# Mutating a minibinder against a bacterial hemerythrin

A lone tryptophan sits among the phenylalanines, leucines and charged residues of a largely helical site on the target, a hemerythrin family protein from Betaproteobacteria. An 87-residue minibinder was modelled against it, one mutation at a time. Every structure and outcome here was computed, and none was measured.

Target sequence: MSMMEWNDNLVLGHSRIDADHKRLVGLINQLSDAMAGGKGKNVCGHVLDELIAYTRTHFAMEEQLMATHRYARALDHKTEHAKLVEEVLDFKSKYDAGTVTLSVSLLRFLVEWLTHHILESDKDLAQAIPPG

Starting binder: MRLFSRLLRNGEGSVSGPLLYVYAMLFEGAPKAEARRALDRIIRAAEGERRRERIRARFELDGEEYFFTISPSVFDEMARRLRRELA

In silico complex, binder last:
């Protein structure tokens, strides 16, 4: 059972953006599978690190596209990116310290955040730039 | 207070994902009844503002006023999932 299903509704028509989003969905599902399989704190923490690192790389790529094309809503979009990164890094720090645990509720929030971000902010960006 | 409430605010009370606030409440351990009341308030705020390409509405929670803009299709799908989850 996939925590997040990749489907055509998520396709925005920009090849690099779509490929990165598909990879992010895959990483969310890897984290979900590690949790469901009882892999322990260190394995789940590693998968979470990989998800965070890829998210930051993906956001940097989108921010370069925004700068290259002088995207009108770049500031608001970059603010959404920075806020998510700040919160997940804070969560990871607490997770490593043992003061929080991974939960299905957190994964559900991340899935819904990503879905909303793709279908609102990233869709607006993809429509404003060449398809890549 | 809530780490994800900061994530959702864009300054001046604007939020980029009003129904994400409900998911954040659930993640942070709020009772389902409280989350349901928040969901209902947000849905009611949106009902009068659906005349265009974007919903533009406001709602109040815990003495704080929030403003949001969202496409109707994304709003409706998220609201539908939350209604089922909080039923």
């Amino acid at each position: 059972m996939s925590m997040m299903e990749w489907n055509d509704n998520l396709v925005l028509g920009h090849s690099r953006i779509d490929a990165d989003h598909k990879r992010l969905v895959g990483l969310i599902n890897q984290l979900s599978d590690a949790m469901a399989g009882g892999k322990g704190k260190n394995v789940c923490g590693h998968v979470l690190d990989e998800l965070i690192a890829y998210t930051r790389t993906h956001f940097a790529m989108e921010e370069q596209l925004m700068a290259t094309h002088r995207y009108a809503r770049a500031l608001d979009h970059k603010t959404e990116h920075a806020k998510l990164v700040e919160e997940v890094l804070d969560f990871k720090s607490k997770y490593d310290a043992g003061t929080v645990t991974l939960s299905v509720s957190l994964l559900r929030f991340l899935v819904e955040w990503l879905t909303h971000h793709i279908l609102e902010s990233d869709k607006d960006l993809a429509q404003a730039i060449p398809p890549g | 207070m809530r780490l994800f409430s900061r994530l959702l605010r864009n300054g001046e009370g604007s939020v980029s994902g009003p129904l994400l606030y409900v998911y954040a409440m659930l993640f942070e351990g709020a009772p389902k009844a409280e989350a349901r009341r928040a969901l209902d308030r947000i849905i009611r705020a949106a009902e009068g503002e659906r005349r265009r390409e974007r919903i533009r509405a406001r709602f109040e929670l815990d003495g704080e006023e929030y403003f949001f803009t969202i496409s109707p299709s994304v709003f409706d799908e998220m609201a539908r999932r939350l209604r089922r989850e909080l039923a």

Mutations always refer to the binder, and the starting design served as the first running best.

## 1. S71M

Loop residue S71 hydrogen-bonded to the target's E120, including through the backbone. With methionine there, the design came out far behind in the prediction. No reliable pose emerged, perhaps because a longer, nonpolar side chain could not replace serine's hydroxyl beside a carboxylate.

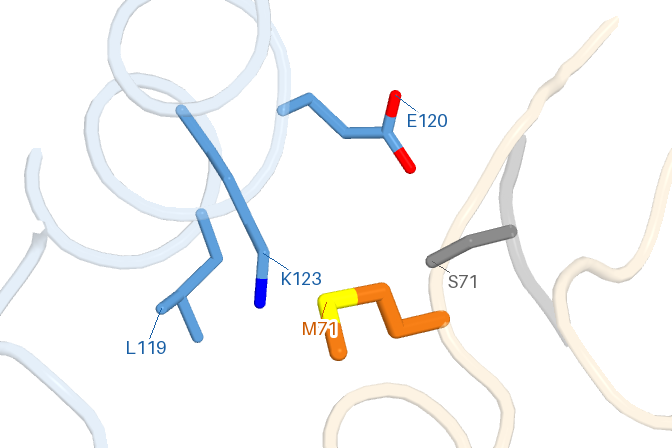
S71M near the target's L119, E120 and K123, with the old side chain gray, the new one orange and target residues blue. Throughout, dashed lines are the polar contacts of just the one model drawn; the text follows the consensus of the predictions, so the two can differ.

## 2. L20A

L20, in the binder's first helix, rested against the target's E112, W113 and H116. Alanine was predicted to impair binding severely, and the complex could not be modelled with confidence. Trimming leucine to a methyl group probably removed important packing.

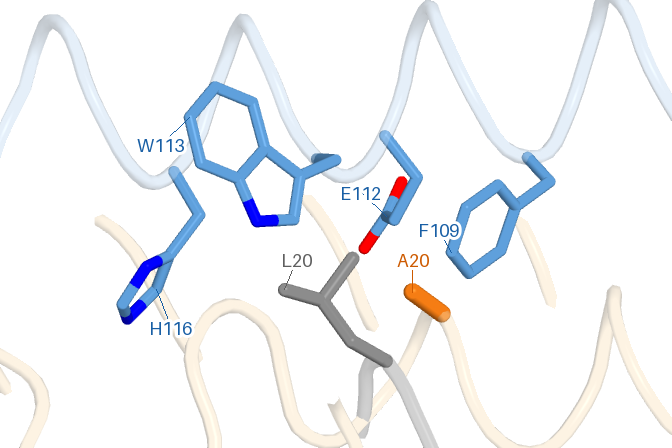
L20A with the target's F109, E112, W113 and H116.

## 3. Y23W

In the same helix, Y23 lay against the target's R108 and E112 and hydrogen-bonded to the latter. Tryptophan greatly outperformed it in silico, and this design became the running best.

W23 touched the same residues without the hydrogen bond. Its broader ring may have covered their aliphatic stems better. The binder's N-terminal loop also adjusted: L3 replaced F4 against the target's F109, and L7 traded E87 for W113.

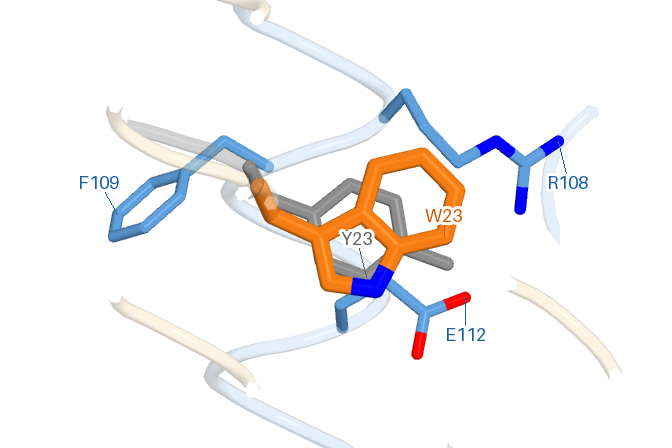
Y23W with the target's R108, F109 and E112.

## 4. M78F

M78, in the binder's third helix, touched the target's H116. Phenylalanine reduced predicted binding relative to the running best. The ring additionally reached the target's E112 and T115, but binder W23 lost R108 and A24 lost F109. Its rigid bulk may have disturbed the first helix's fit.

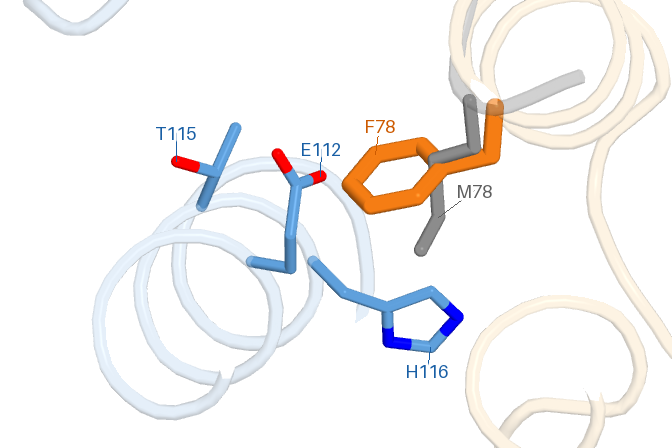
M78F with the target's E112, T115 and H116.

## 5. L20F

Phenylalanine next replaced the leucine that met the target's E112, W113 and H116. This design underperformed in silico. F20 exchanged E112 for F109, while the binder's A24 and L3 lost F109. Together with the alanine result, this suggested a space suited to leucine's size and shape.

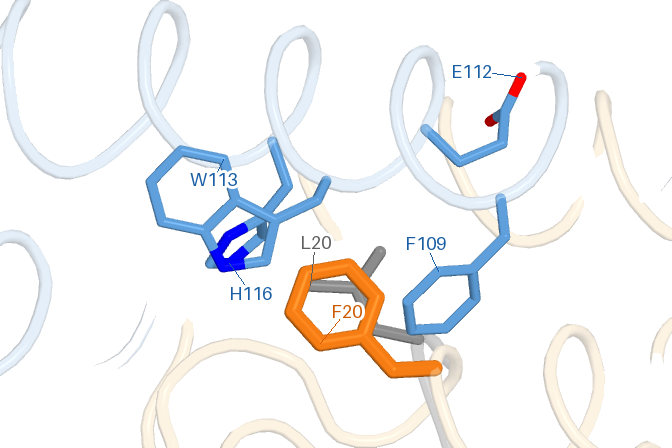
L20F with the target's F109, E112, W113 and H116.

## 6. N10F

Loop residue N10 hydrogen-bonded to the target's K83. With phenylalanine, predicted binding was essentially unchanged, and the running best stood. The ring settled against the target's T79, E80 and K83, so new packing may simply have offset the lost bond.

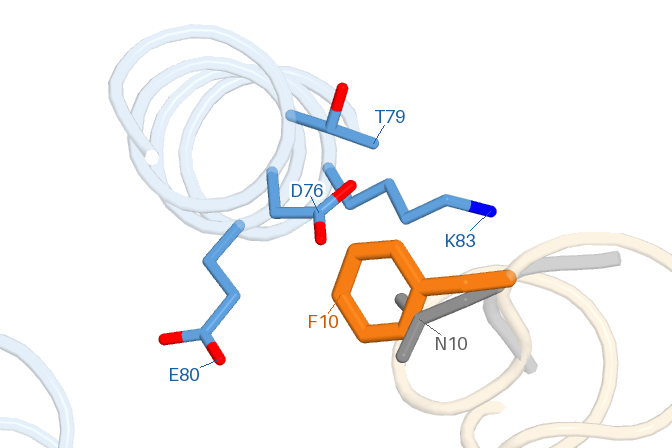
N10F with the target's D76, T79, E80 and K83.

## 7. R6F

R6, in the N-terminal loop, leaned on the target's E87 and formed a salt bridge with it. Predicted binding fell sharply with phenylalanine. The model found no convincing pose, plausibly because an uncharged ring could not pair with the glutamate.

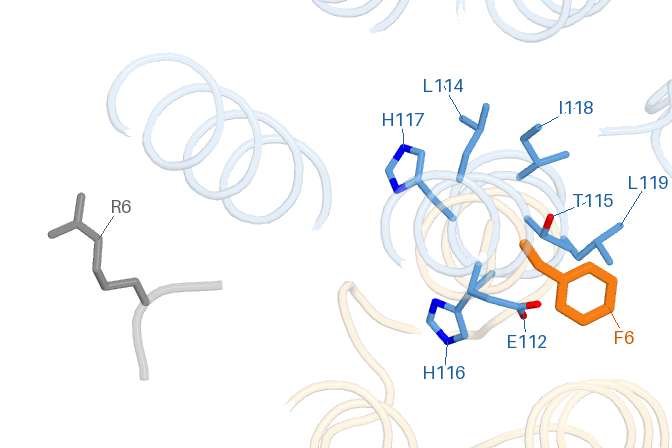
R6F, with the variant laid onto the earlier design's pose and the target's E112 and L114 through L119 drawn.

## 8. M78I

Isoleucine was tried in place of the methionine that touched the target's H116. It came out far behind in the prediction. I78 still met H116, although the binder's L3 and F4 rearranged, so the local contacts did not explain the drop. Methionine's flexible, unbranched chain may fit here better than either a ring or a β-branched residue.

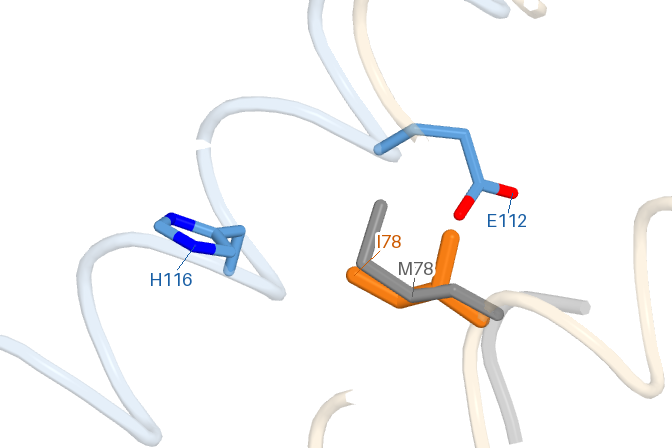
M78I with the target's E112 and H116.

## 9. L20Y

This mutation put tyrosine where leucine contacted the target's E112, W113 and H116. The design underperformed badly in silico and had no dependable pose. Tyrosine probably shared phenylalanine's poor fit while adding a hydroxyl that was hard to accommodate.

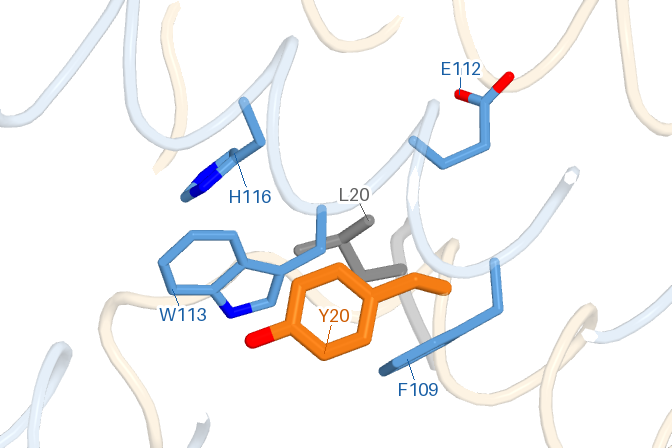
L20Y with the target's F109, E112, W113 and H116.

## 10. L3I

Near the binder's N terminus, L3 touched the target's E87 and F109. Isoleucine left predicted binding about level and was not carried forward. I3 made no persistent contact, while binder L7 regained E87, suggesting that position 3 contributed little or was easily compensated for.

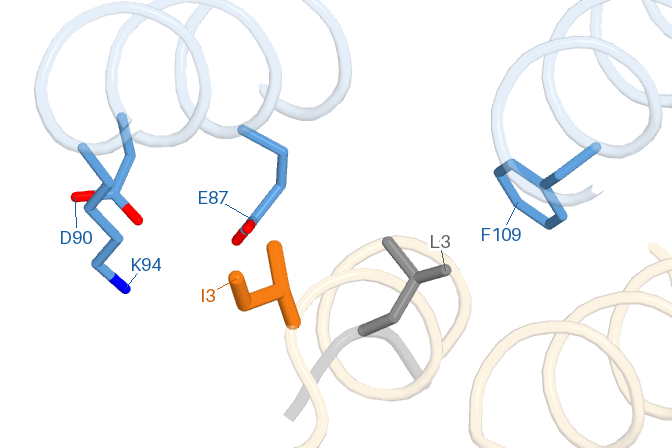
L3I with the target's E87, D90, K94 and F109.

## 11. R81Y

From the third helix, R81 lay against the target's E112 in a salt bridge. Tyrosine was predicted to impair binding greatly. Y81 instead touched and hydrogen-bonded to the target's R108, and the binder's R6 lost its own salt bridge to E87. The new hydrogen bond was apparently a poor exchange for those charge pairs.

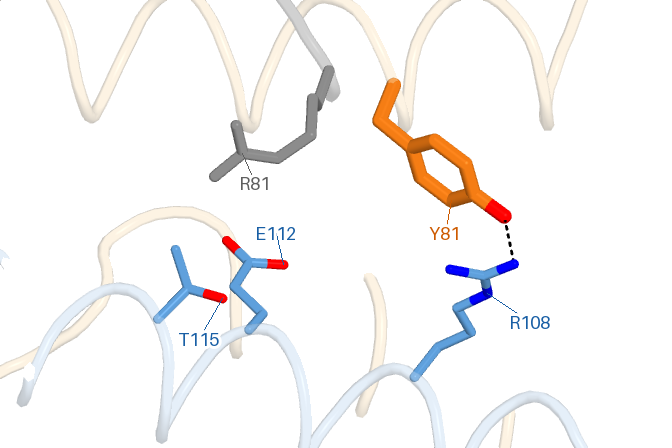
R81Y with the target's R108, E112 and T115.

## 12. V74Y

V74, also in the third helix, nestled against the target's L119 and E120. With tyrosine, predicted binding was much reduced. Y74 kept both contacts and reached the target's H116, but binder M78 lost H116 and R81 lost its packing on E112. The large ring likely crowded its neighbors out of position.

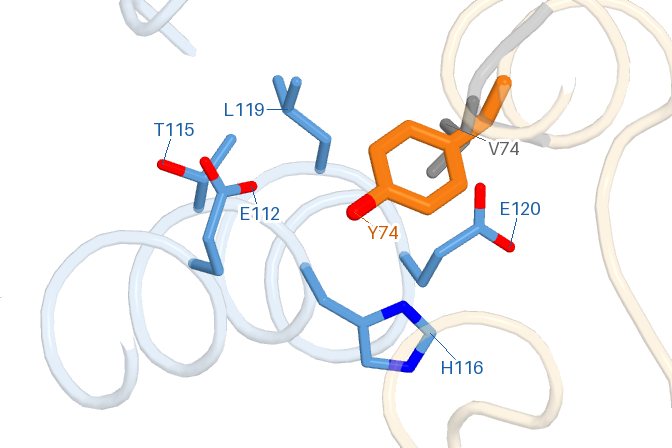
V74Y with the target's E112, T115, H116, L119 and E120.

## 13. G17N

Loop residue G17 only grazed the target's H116. Asparagine came out ahead in the prediction, so the running best now carried G17N and Y23W.

N17 rested on H116, which binder L20 no longer touched. Farther away, L3 moved to the target's V100, and F4 gained packing and a backbone hydrogen bond with E87. The benefit could have come from filling space beside the histidine, from the resettled N-terminal loop, or from both.

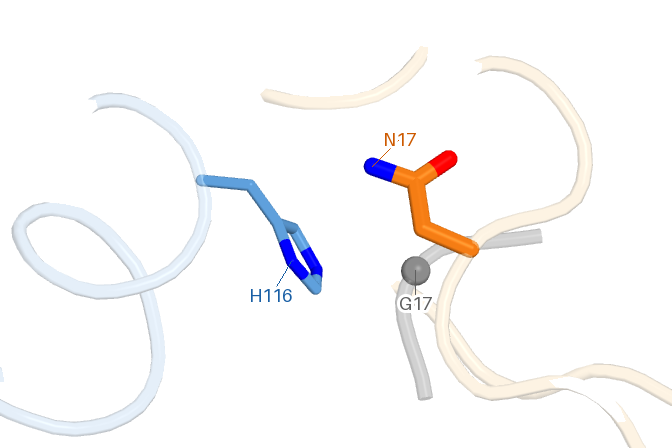
G17N with the target's H116.

## 14. F4Y

By now, loop residue F4 contacted the target's E87, V88, F91, L106, F109 and L110, and made a backbone hydrogen bond to E87. Tyrosine finished far behind the running best in the prediction. Y4 held no stable contact, binder S5 lost its hydrogen bond to E87, and R6 lost a salt bridge to E86. The mostly hydrophobic pocket probably could not satisfy a buried hydroxyl.

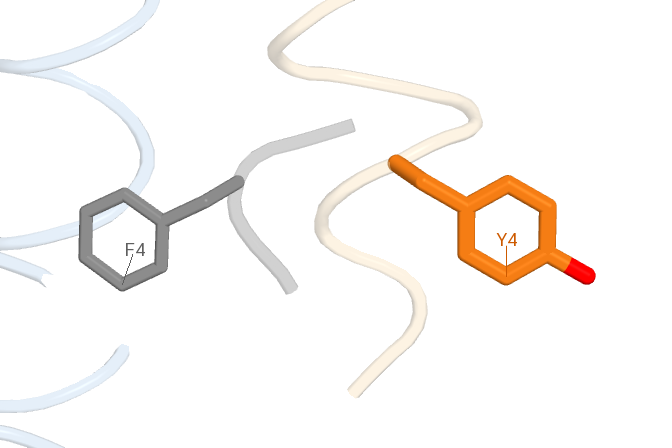
F4Y, with the old binder laid onto the new pose and no target residue close enough to be drawn.

## 15. F27Y

F27, in the first helix, sat against the target's S105, L106 and F109. Tyrosine was predicted to impair binding. Y27 kept S105 and L106 but lost F109 and gained no hydrogen bond to the target. Its hydroxyl may have nudged the ring away from its aromatic partner.

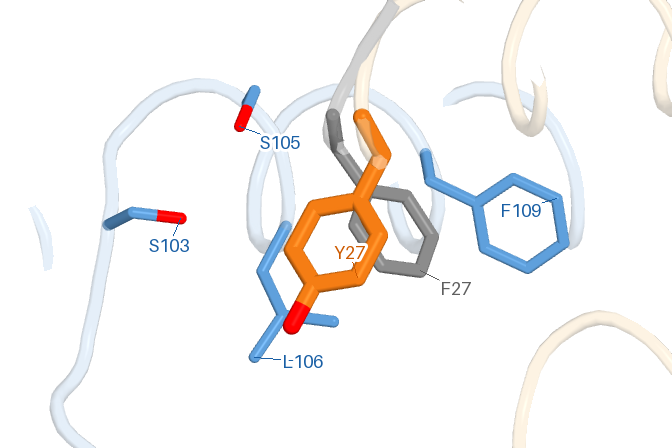
F27Y with the target's S103, S105, L106 and F109.

## 16. W23Y

This mutation restored the original tyrosine where W23 covered the target's R108, F109 and E112. The design underperformed in silico. Y23 retained those contacts and recovered the hydrogen bond to E112, again suggesting that ring surface mattered more here than that bond.

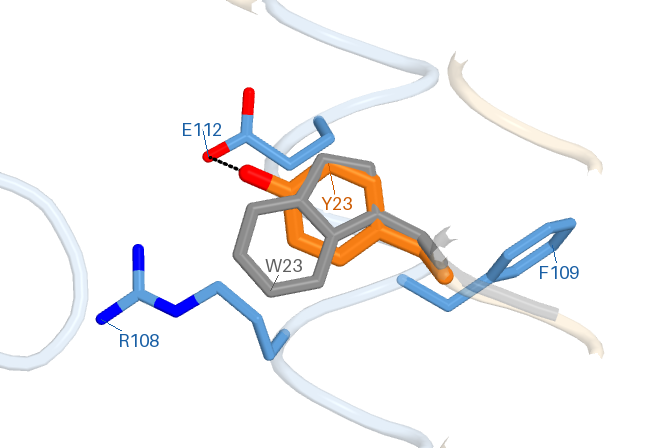
W23Y with the target's R108, F109 and E112.

## What this target wants

The best design overall was design 13, carrying G17N and Y23W. It came out far ahead of the start in the prediction, with a confidently modelled interface.

Final binder: MRLFSRLLRNGEGSVSNPLLYVWAMLFEGAPKAEARRALDRIIRAAEGERRRERIRARFELDGEEYFFTISPSVFDEMARRLRRELA

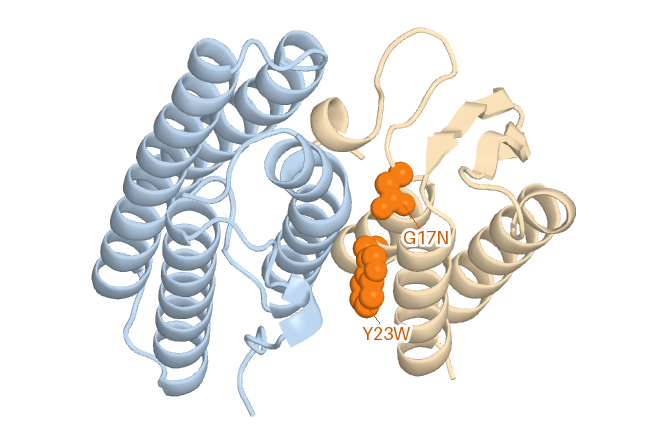
The final complex, with the target pale blue, the binder pale orange and the side chains that differ from the start as orange spheres.

The predictions favored a well-fitted hydrophobic cover over the target's F109 and W113 and their neighbors. In the binder, that meant phenylalanine at 4 and 27, leucine at 20 and tryptophan at 23, with L7 and A24 also in contact but untested. Toward the target's H116 and L119, asparagine was preferred to glycine at 17, compact valine to tyrosine at 74, and methionine to either replacement at 78, although M78 was not a clear contact in the final model.

Around this core, the predictions favored polar partners for the target's glutamates: R6 for E86 and E87, R81 for E112, and S71 for E120, which the untested R54 also paired with. Binder positions 3 and 10 tolerated the substitutions tried.

The models disfavored removing those polar anchors, shrinking or enlarging L20, adding hydroxyls to the contacting phenylalanines, and placing rings at 74 or 78. Extra contacts at a mutated residue were no guarantee of better predicted binding, especially when its neighbors lost theirs.